Q: The target is a Dyadobacter protein containing an outer membrane beta-barrel domain: MSLNNFSWFRIGWGIRGASVFAGQTDLTPKNSALSGDTLKFGKITSTSLSFLVGANVRLWRFDIGANTDLFGLSFGAKRGGLYDQNRLPFNEESEKYNNYIPGSPVVLNAVPLVLDNQNGQSEIYVRYWIADQIGIKLGYVHGRVTYSTDVKLANDQTRFSTTYGIPYVAIAFPLYN

The starting design is a 79-residue minibinder: QSRRGKLYAISLEFRDGPFPPASLRRRFARLFRRARRAADEPDGEEALLRIFLEAVEAARRARPDLPGEIEVSLGVKPN

In silico complex, binder last:
């Protein structure tokens, strides 16, 4: 009889390298006082290297768990986003409106669950070990992509973000078993 | 109102173990670069799946100087 069957709750750490690619995407500022301001990108990318923590429950061959980024670095190509005010009548205080504004992902990211203007991912999942050395995971990731602009825009805003939810499929291997 | 196009994501996780060796990091870096290029192409979904499967095979073949787990993930969300 294995006593390991009673050690079904586990906490873990990891390193996550991730790339997110999206086509046409509108990013918005955090502050709702600038309602209607957007940066419109034809494409965004964000590649990150992050430290994650997580927990899971093992029931027979199933893991049910969650994880989140605690801190990390994000990178991506600098891209021009069209700075637009989506309200009528159009507000013409905009020496920067209707221009392409260069931006790229915010590089340093800490505690993205708490800090809204940062890049990061959190996941919930179910994983099944079809063999001792191969697991298959279905997960759902909620993430945020945040770009920082090279110049200050209306109301001194420099950070624009979007959130996403995406289903993941994964294959897992234990390295020393 | 905001609009969001199709999303793709690929990720690699090393859990509960030391930092992976440079050769393995370089191999996965090449796969991520290919994934970035494939995401720009009209038929990129098929290419991303192929790259995911290659990454899975590379993870399976990783020599076990590394305790812990390695996991390779692919996400796609149609618009």

Where do they meet?

A: The binder's first strand pairs with the target's backbone from Trp13 to Gln24, and its second strand pairs along Val169 to Leu175. Its two helices cover the target's Phe21, Ile171 and Phe173. All structures and binding effects here are computed by a model, with none measured.

Q: What happens on changing the binder's leucine 66 to arginine?

A: This candidate is predicted to bind far more weakly. Leu66, in a loop, rests against the target's Leu175, whereas arginine only grazes that area. The binder's N-terminal loop also loses hydrogen bonds to the target's Gly23, Gln24 and Thr163. A charge probably suits this greasy spot poorly.

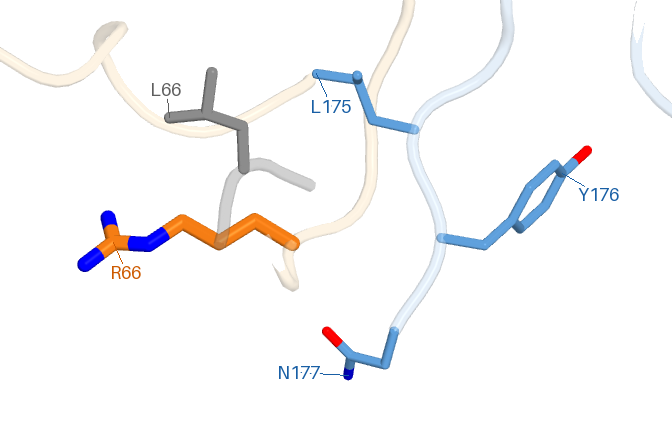
Leucine 66 to arginine near Leu175, Tyr176 and Asn177, with the old side chain gray, the new one orange and target residues blue. Each close-up shows one of several predicted models, with close polar atoms joined by dashes; the text follows the consensus of the predictions, so the two can differ.

Q: And alanine 35 to lysine, in the first helix?

A: The mutation is predicted to destabilize the complex severely. Ala35 lightly touches the target's Phe21, and with lysine the model cannot place the binder reliably. There may be too little room for a long, charged side chain.

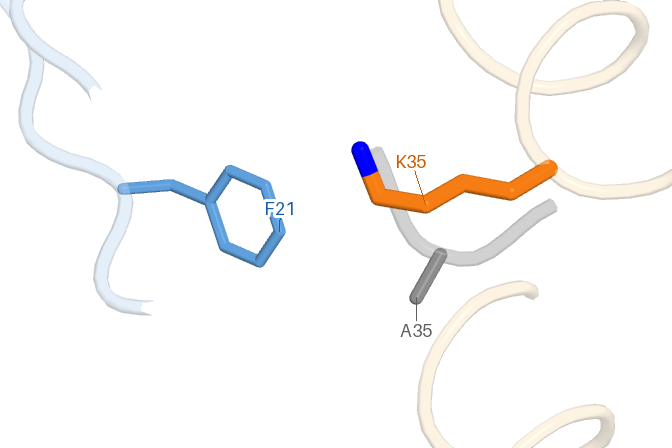
Alanine 35 to lysine by the target's Phe21, overlaid on the parent's pose.

Q: What about alanine 9 to glycine with valine 72 to glutamate?

A: Together they are predicted to impair binding greatly. Ala9 contacts the target's Val20 and Tyr168, while Val72 pairs with its Ile171 backbone. The candidate docks differently: Gly9 pairs with the target's Val169 and Ile171, and Glu72 has no lasting contact. Either mutation could upset the strand pairing.

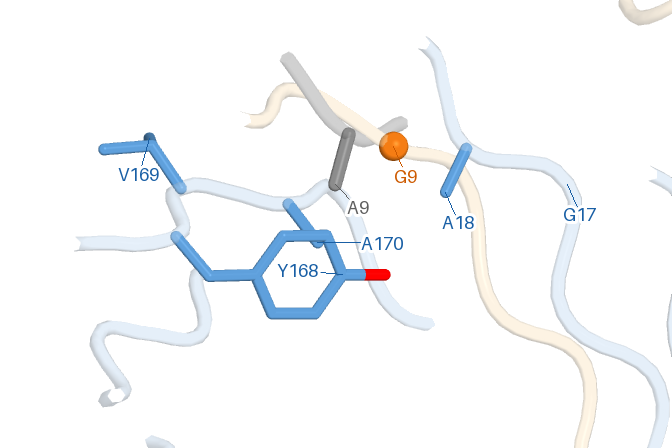
Alanine 9 to glycine near the target's Gly17, Tyr168 and Val169, with the parent overlaid on the new pose.

Q: How does tyrosine 8 to histidine fare alongside leucine 66 to glutamate?

A: This is expected to be a weaker binder. His8 retains tyrosine's backbone pairing and side-chain contact with the target's Phe21. Glu66 trades packing against the target's Leu175 for a backbone bond to Tyr176. Charge at 66 is again a suspect, though histidine may contribute.

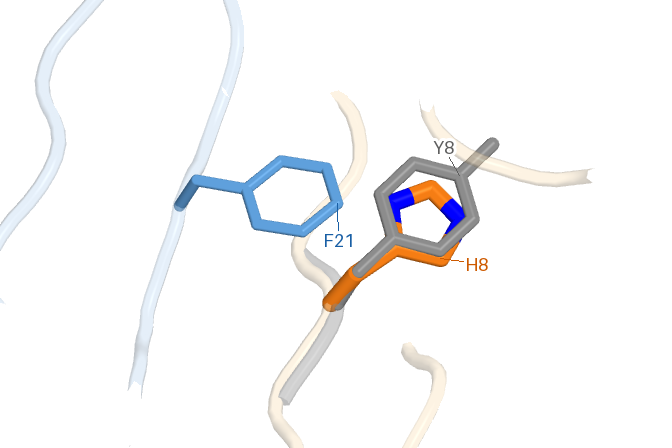
Tyrosine 8 to histidine beside the target's Phe21.

Q: What does leucine 66 to phenylalanine do?

A: It is predicted to improve binding, and this candidate becomes the parent sequence. Phenylalanine only brushes the target's Leu175, so direct contact does not explain the gain. Elsewhere, the binder's Ser11 and Phe32 pick up the target's Arg16 and Thr47, respectively. An uncharged ring may help position the binder.

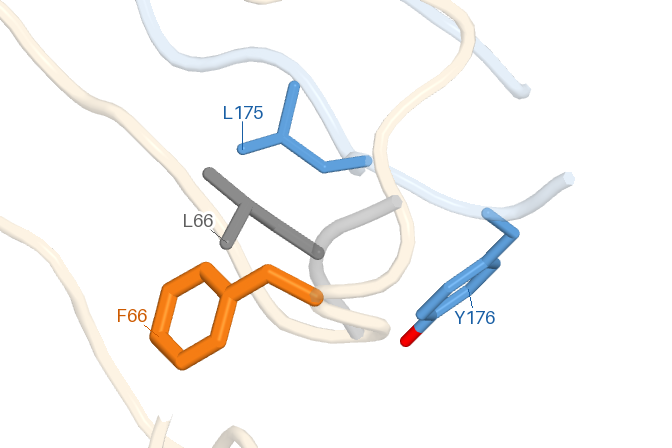
Leucine 66 to phenylalanine near the target's Leu175 and Tyr176.

Q: With Phe66 in place, what about glutamate 13 to aspartate?

A: Predicted binding is essentially unchanged, so the parent keeps glutamate. Both acids, on the first strand, form a salt bridge with the target's Arg16 and lie near its like-charged Glu123. The shorter side chain apparently does the same job.

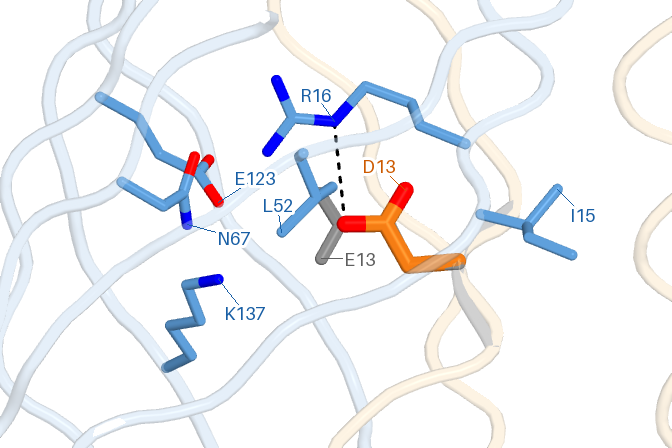
Glutamate 13 to aspartate among target residues including Arg16, Leu52 and Glu123.

Q: And tyrosine 8 to leucine?

A: The candidate is predicted to bind about as well as the parent, and is not adopted. The binder shifts: position 8 pairs with the target's Ser19 instead of Phe21, which the binder's Lys6 takes over. Some N-terminal hydrogen bonds disappear, but the new contacts may compensate.

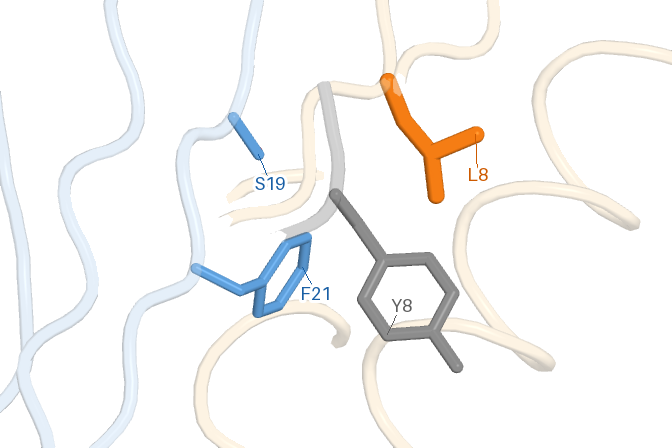
Tyrosine 8 to leucine near the target's Ser19 and Phe21, with the parent overlaid on the new pose.

Q: What comes of serine 11 to phenylalanine plus arginine 15 to proline?

A: The pair is predicted to destabilize the complex sharply. In the parent's first strand, Ser11 fits against the target's Arg16 and Ala18, and Arg15 lies near its Lys137. No dependable arrangement emerges for the candidate. A bulky ring could crowd the interface, and proline could distort the strand.

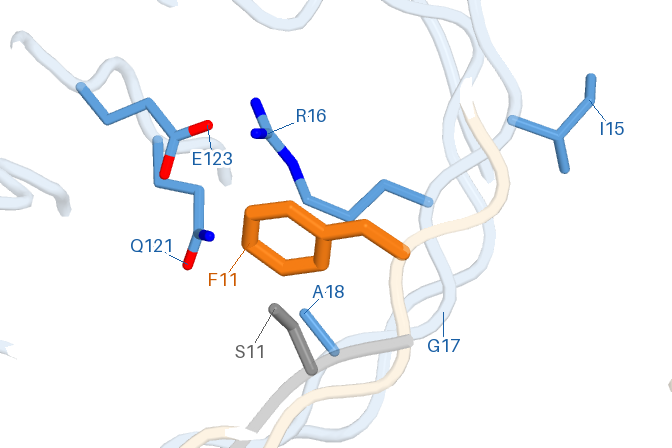
Serine 11 to phenylalanine near the target's Arg16 and Ala18, overlaid on the parent's pose.

Q: What about arginine 15 to proline alone?

A: It is predicted to bind more weakly, though the drop is smaller than for the pair, suggesting that Phe11 adds harm. Proline removes the like charge near the target's Lys137, touches its Arg10 and hydrogen bonds through the backbone to its Asn56. However, the binder shifts and loses several N-terminal hydrogen bonds, perhaps because proline constrains the strand's end.

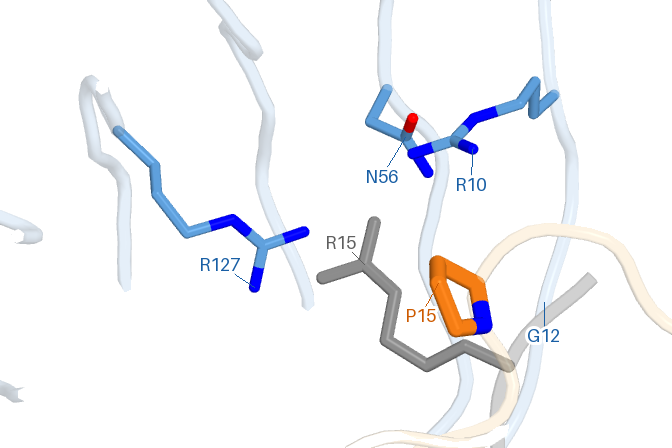
Arginine 15 to proline near the target's Arg10, Asn56 and Arg127, with the parent overlaid on the new pose.

Q: How about phenylalanine 32 to tyrosine with glutamate 69 to lysine?

A: These mutations are predicted to impair binding. On the first helix, Phe32 contacts the target's Thr47, Ser48, Leu49 and Phe75, whereas tyrosine lies against its Gly17. On the second strand, Lys69 replaces a salt bridge to the target's Arg127 with a like-charge encounter. Repulsion is a plausible cause, but neither mutation is isolated.

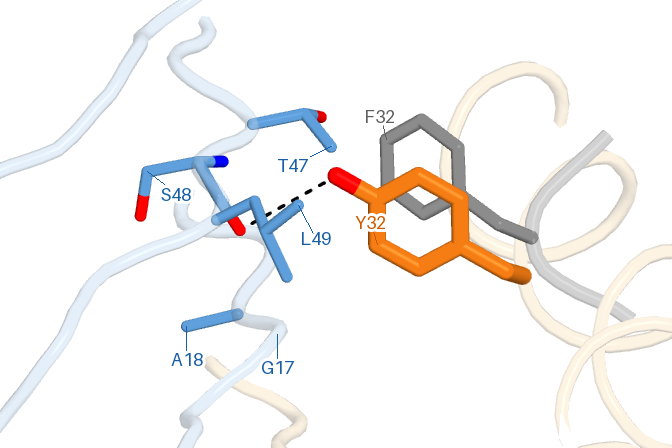
Phenylalanine 32 to tyrosine near the target's Gly17, Thr47 and Leu49, with the parent overlaid on the new pose.

Q: And isoleucine 10 to tyrosine with serine 73 to tryptophan?

A: This is expected to be a much weaker binder. Tyr10 preserves backbone pairing with the target's Ser19 but loses isoleucine's contact with Phe21. Trp73 keeps serine's contacts with the target's Tyr168 and Ala170 and adds Val141. The contacts alone hardly explain such a drop, though either large ring might strain the fit.

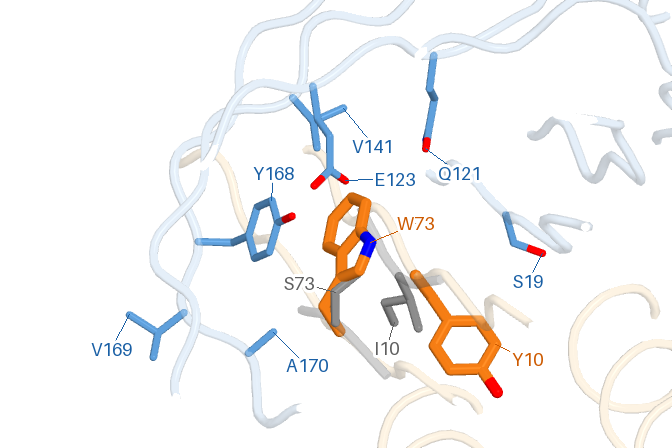
Serine 73 to tryptophan and isoleucine 10 to tyrosine near the target's Ser19, Val141, Tyr168 and Ala170.

Q: What does valine 72 to aspartate do?

A: It is predicted to impair binding drastically. Val72 pairs with the target's Ile171 backbone, and with aspartate the model finds no convincing complex. Aspartate is a poor strand former and would put charge near a hydrophobic patch. The earlier Glu72 candidate also fits the inference that acids are unwelcome here.

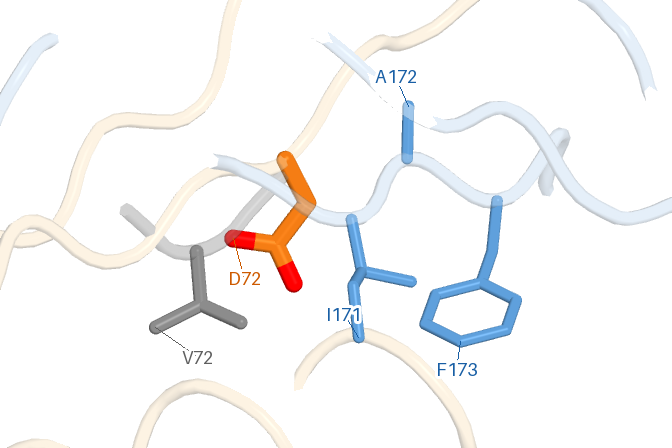
Valine 72 to aspartate near the target's Ile171, Ala172 and Phe173, overlaid on the parent's pose.

Q: What about alanine 9 to leucine with isoleucine 10 to phenylalanine?

A: This candidate is predicted to bind more tightly and becomes the parent sequence. Ala9 only skims the target's Val141 and Ile166, while leucine settles against both. Phe10 keeps the backbone pairing with the target's Ser19 but gives up contact with Phe21. Fuller hydrophobic packing by Leu9 is a plausible explanation, although the credit belongs to the pair.

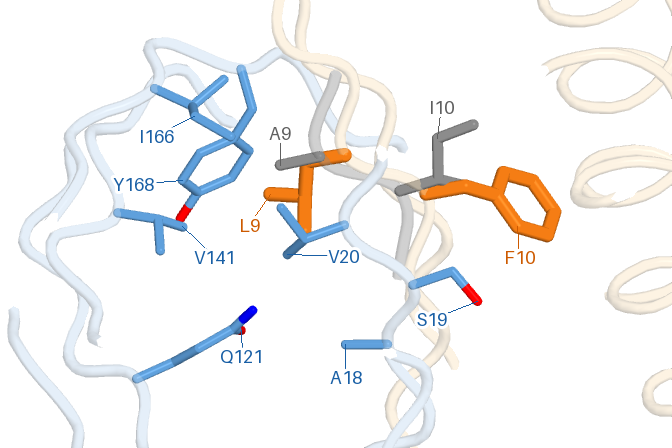
Alanine 9 to leucine and isoleucine 10 to phenylalanine near the target's Ser19, Val141 and Ile166.

Q: From that parent, what of valine 56 to alanine?

A: Predicted binding holds about steady, and valine stays. In the second helix, Val56 touches the target's Ile171 and Phe173, while alanine reaches only Ile171. The binder's Phe52 gains contact with the target's Ala170, possibly offsetting the loss.

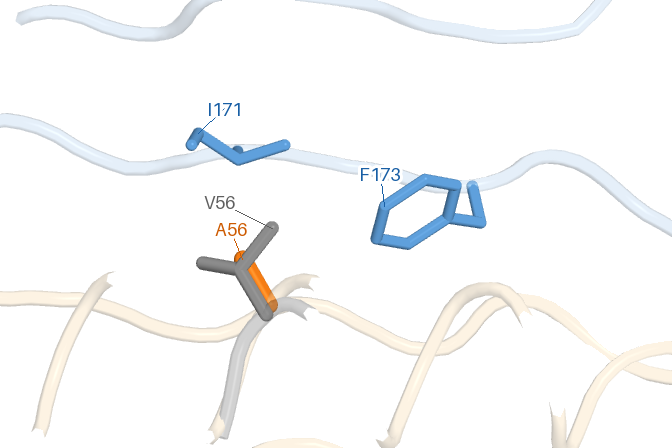
Valine 56 to alanine beside the target's Ile171 and Phe173.

Q: How does glutamate 13 to aspartate fare in this background?

A: Again, no real change in binding is predicted, and glutamate remains. Aspartate loses contact with the target's Leu52 but preserves the salt bridge to its Arg16. Charge seems to matter more than reach.

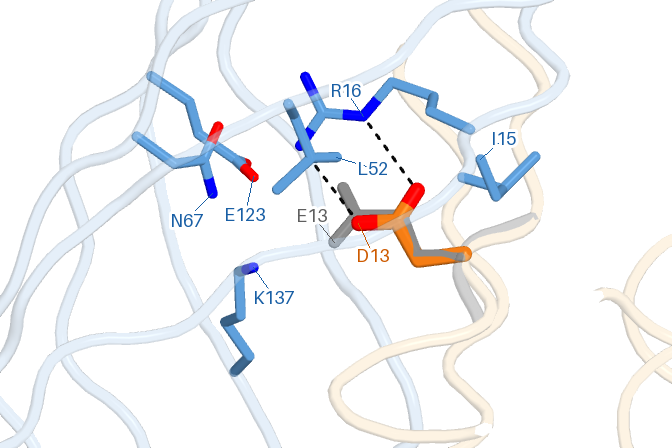
Glutamate 13 to aspartate with the target's Arg16, Leu52, Glu123 and Lys137.

Q: And leucine 12 to phenylalanine with glutamate 13 to tyrosine?

A: The combination is predicted to destabilize the complex markedly. Position 12 loses its backbone pairing with the target's Gly17. Tyr13 still touches the target's Leu52 but cannot form the salt bridge to Arg16. The binder shifts and sheds N-terminal hydrogen bonds. Added bulk, lost charge or both may be responsible.

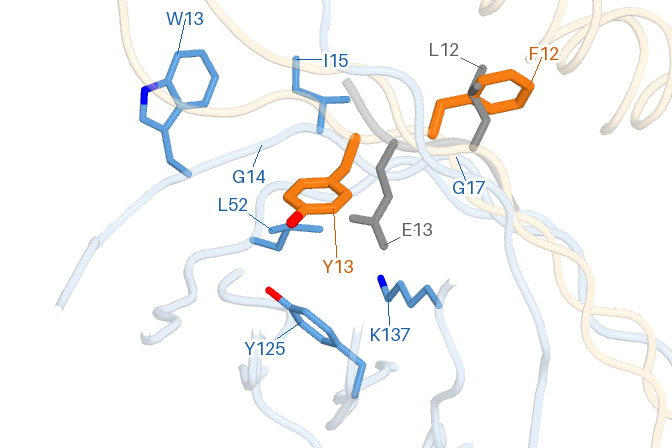
Glutamate 13 to tyrosine and leucine 12 to phenylalanine near the target's Ile15, Gly17 and Leu52.

Q: What about arginine 15 to leucine?

A: It is expected to be a comparable binder, and is not carried forward. Leucine removes the positive charge near the target's Arg127 and Lys137 and touches its Leu52, while the binder's Glu13 gains a salt bridge to that lysine. Arginine thus looks dispensable, suggesting that proline's penalty comes from its backbone constraints.

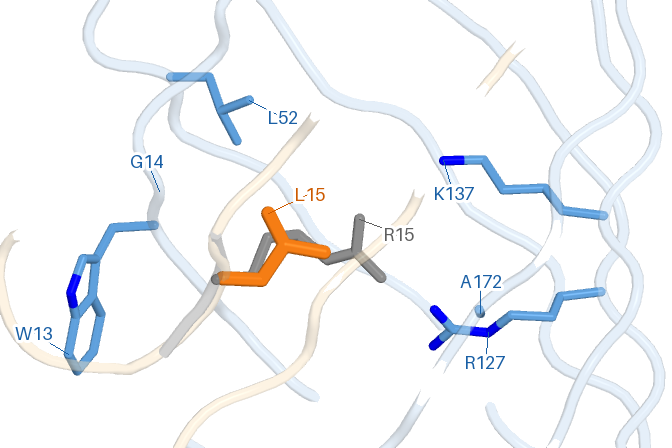
Arginine 15 to leucine near the target's Leu52, Arg127 and Lys137.

Q: Which design comes out best overall?

A: The one combining leucine 66 to phenylalanine, alanine 9 to leucine and isoleucine 10 to phenylalanine. It is predicted to bind more tightly than the starting design, with a confidently modelled interface.

Its sequence is: QSRRGKLYLFSLEFRDGPFPPASLRRRFARLFRRARRAADEPDGEEALLRIFLEAVEAARRARPDFPGEIEVSLGVKPN

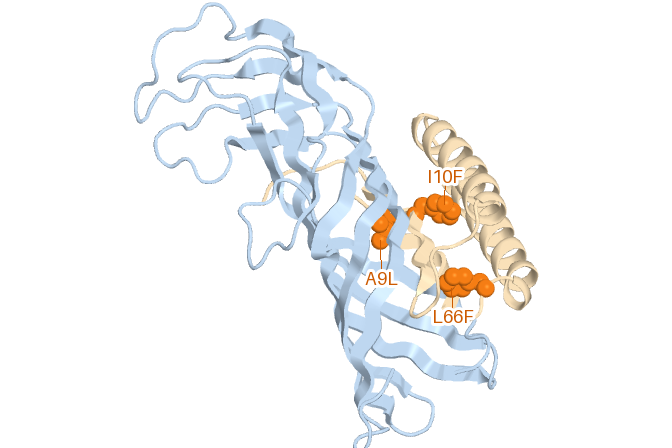
The final complex, with the target pale blue, the binder pale orange and side chains that differ from the start as orange spheres.

Q: What does this target want from a binder?

A: The predictions favor backbone pairing on both sides: binder residues 8, 10, 12 and 14 along the target's Phe21 to Ile15, and 70, 72 and 74 along its Phe173 to Val169.

They favor hydrophobic side chains around that frame: Leu9 against the target's Val141 and Ile166, together with Phe10, as well as Phe66 and Val72. Small Ala35 suits the space beside the target's Phe21. Acids at binder position 13 complement the target's Arg16, and those at 69 and 71 meet its Arg127. Positions 8, 15 and 56 allow some variation.

The predictions argue against lysine at 35, arginine at 66, aspartate at 72 and proline at 15. From paired mutations alone, they also caution against glutamate at 66 or 72, lysine at 69, and large rings at 11, 12, 13 or 73.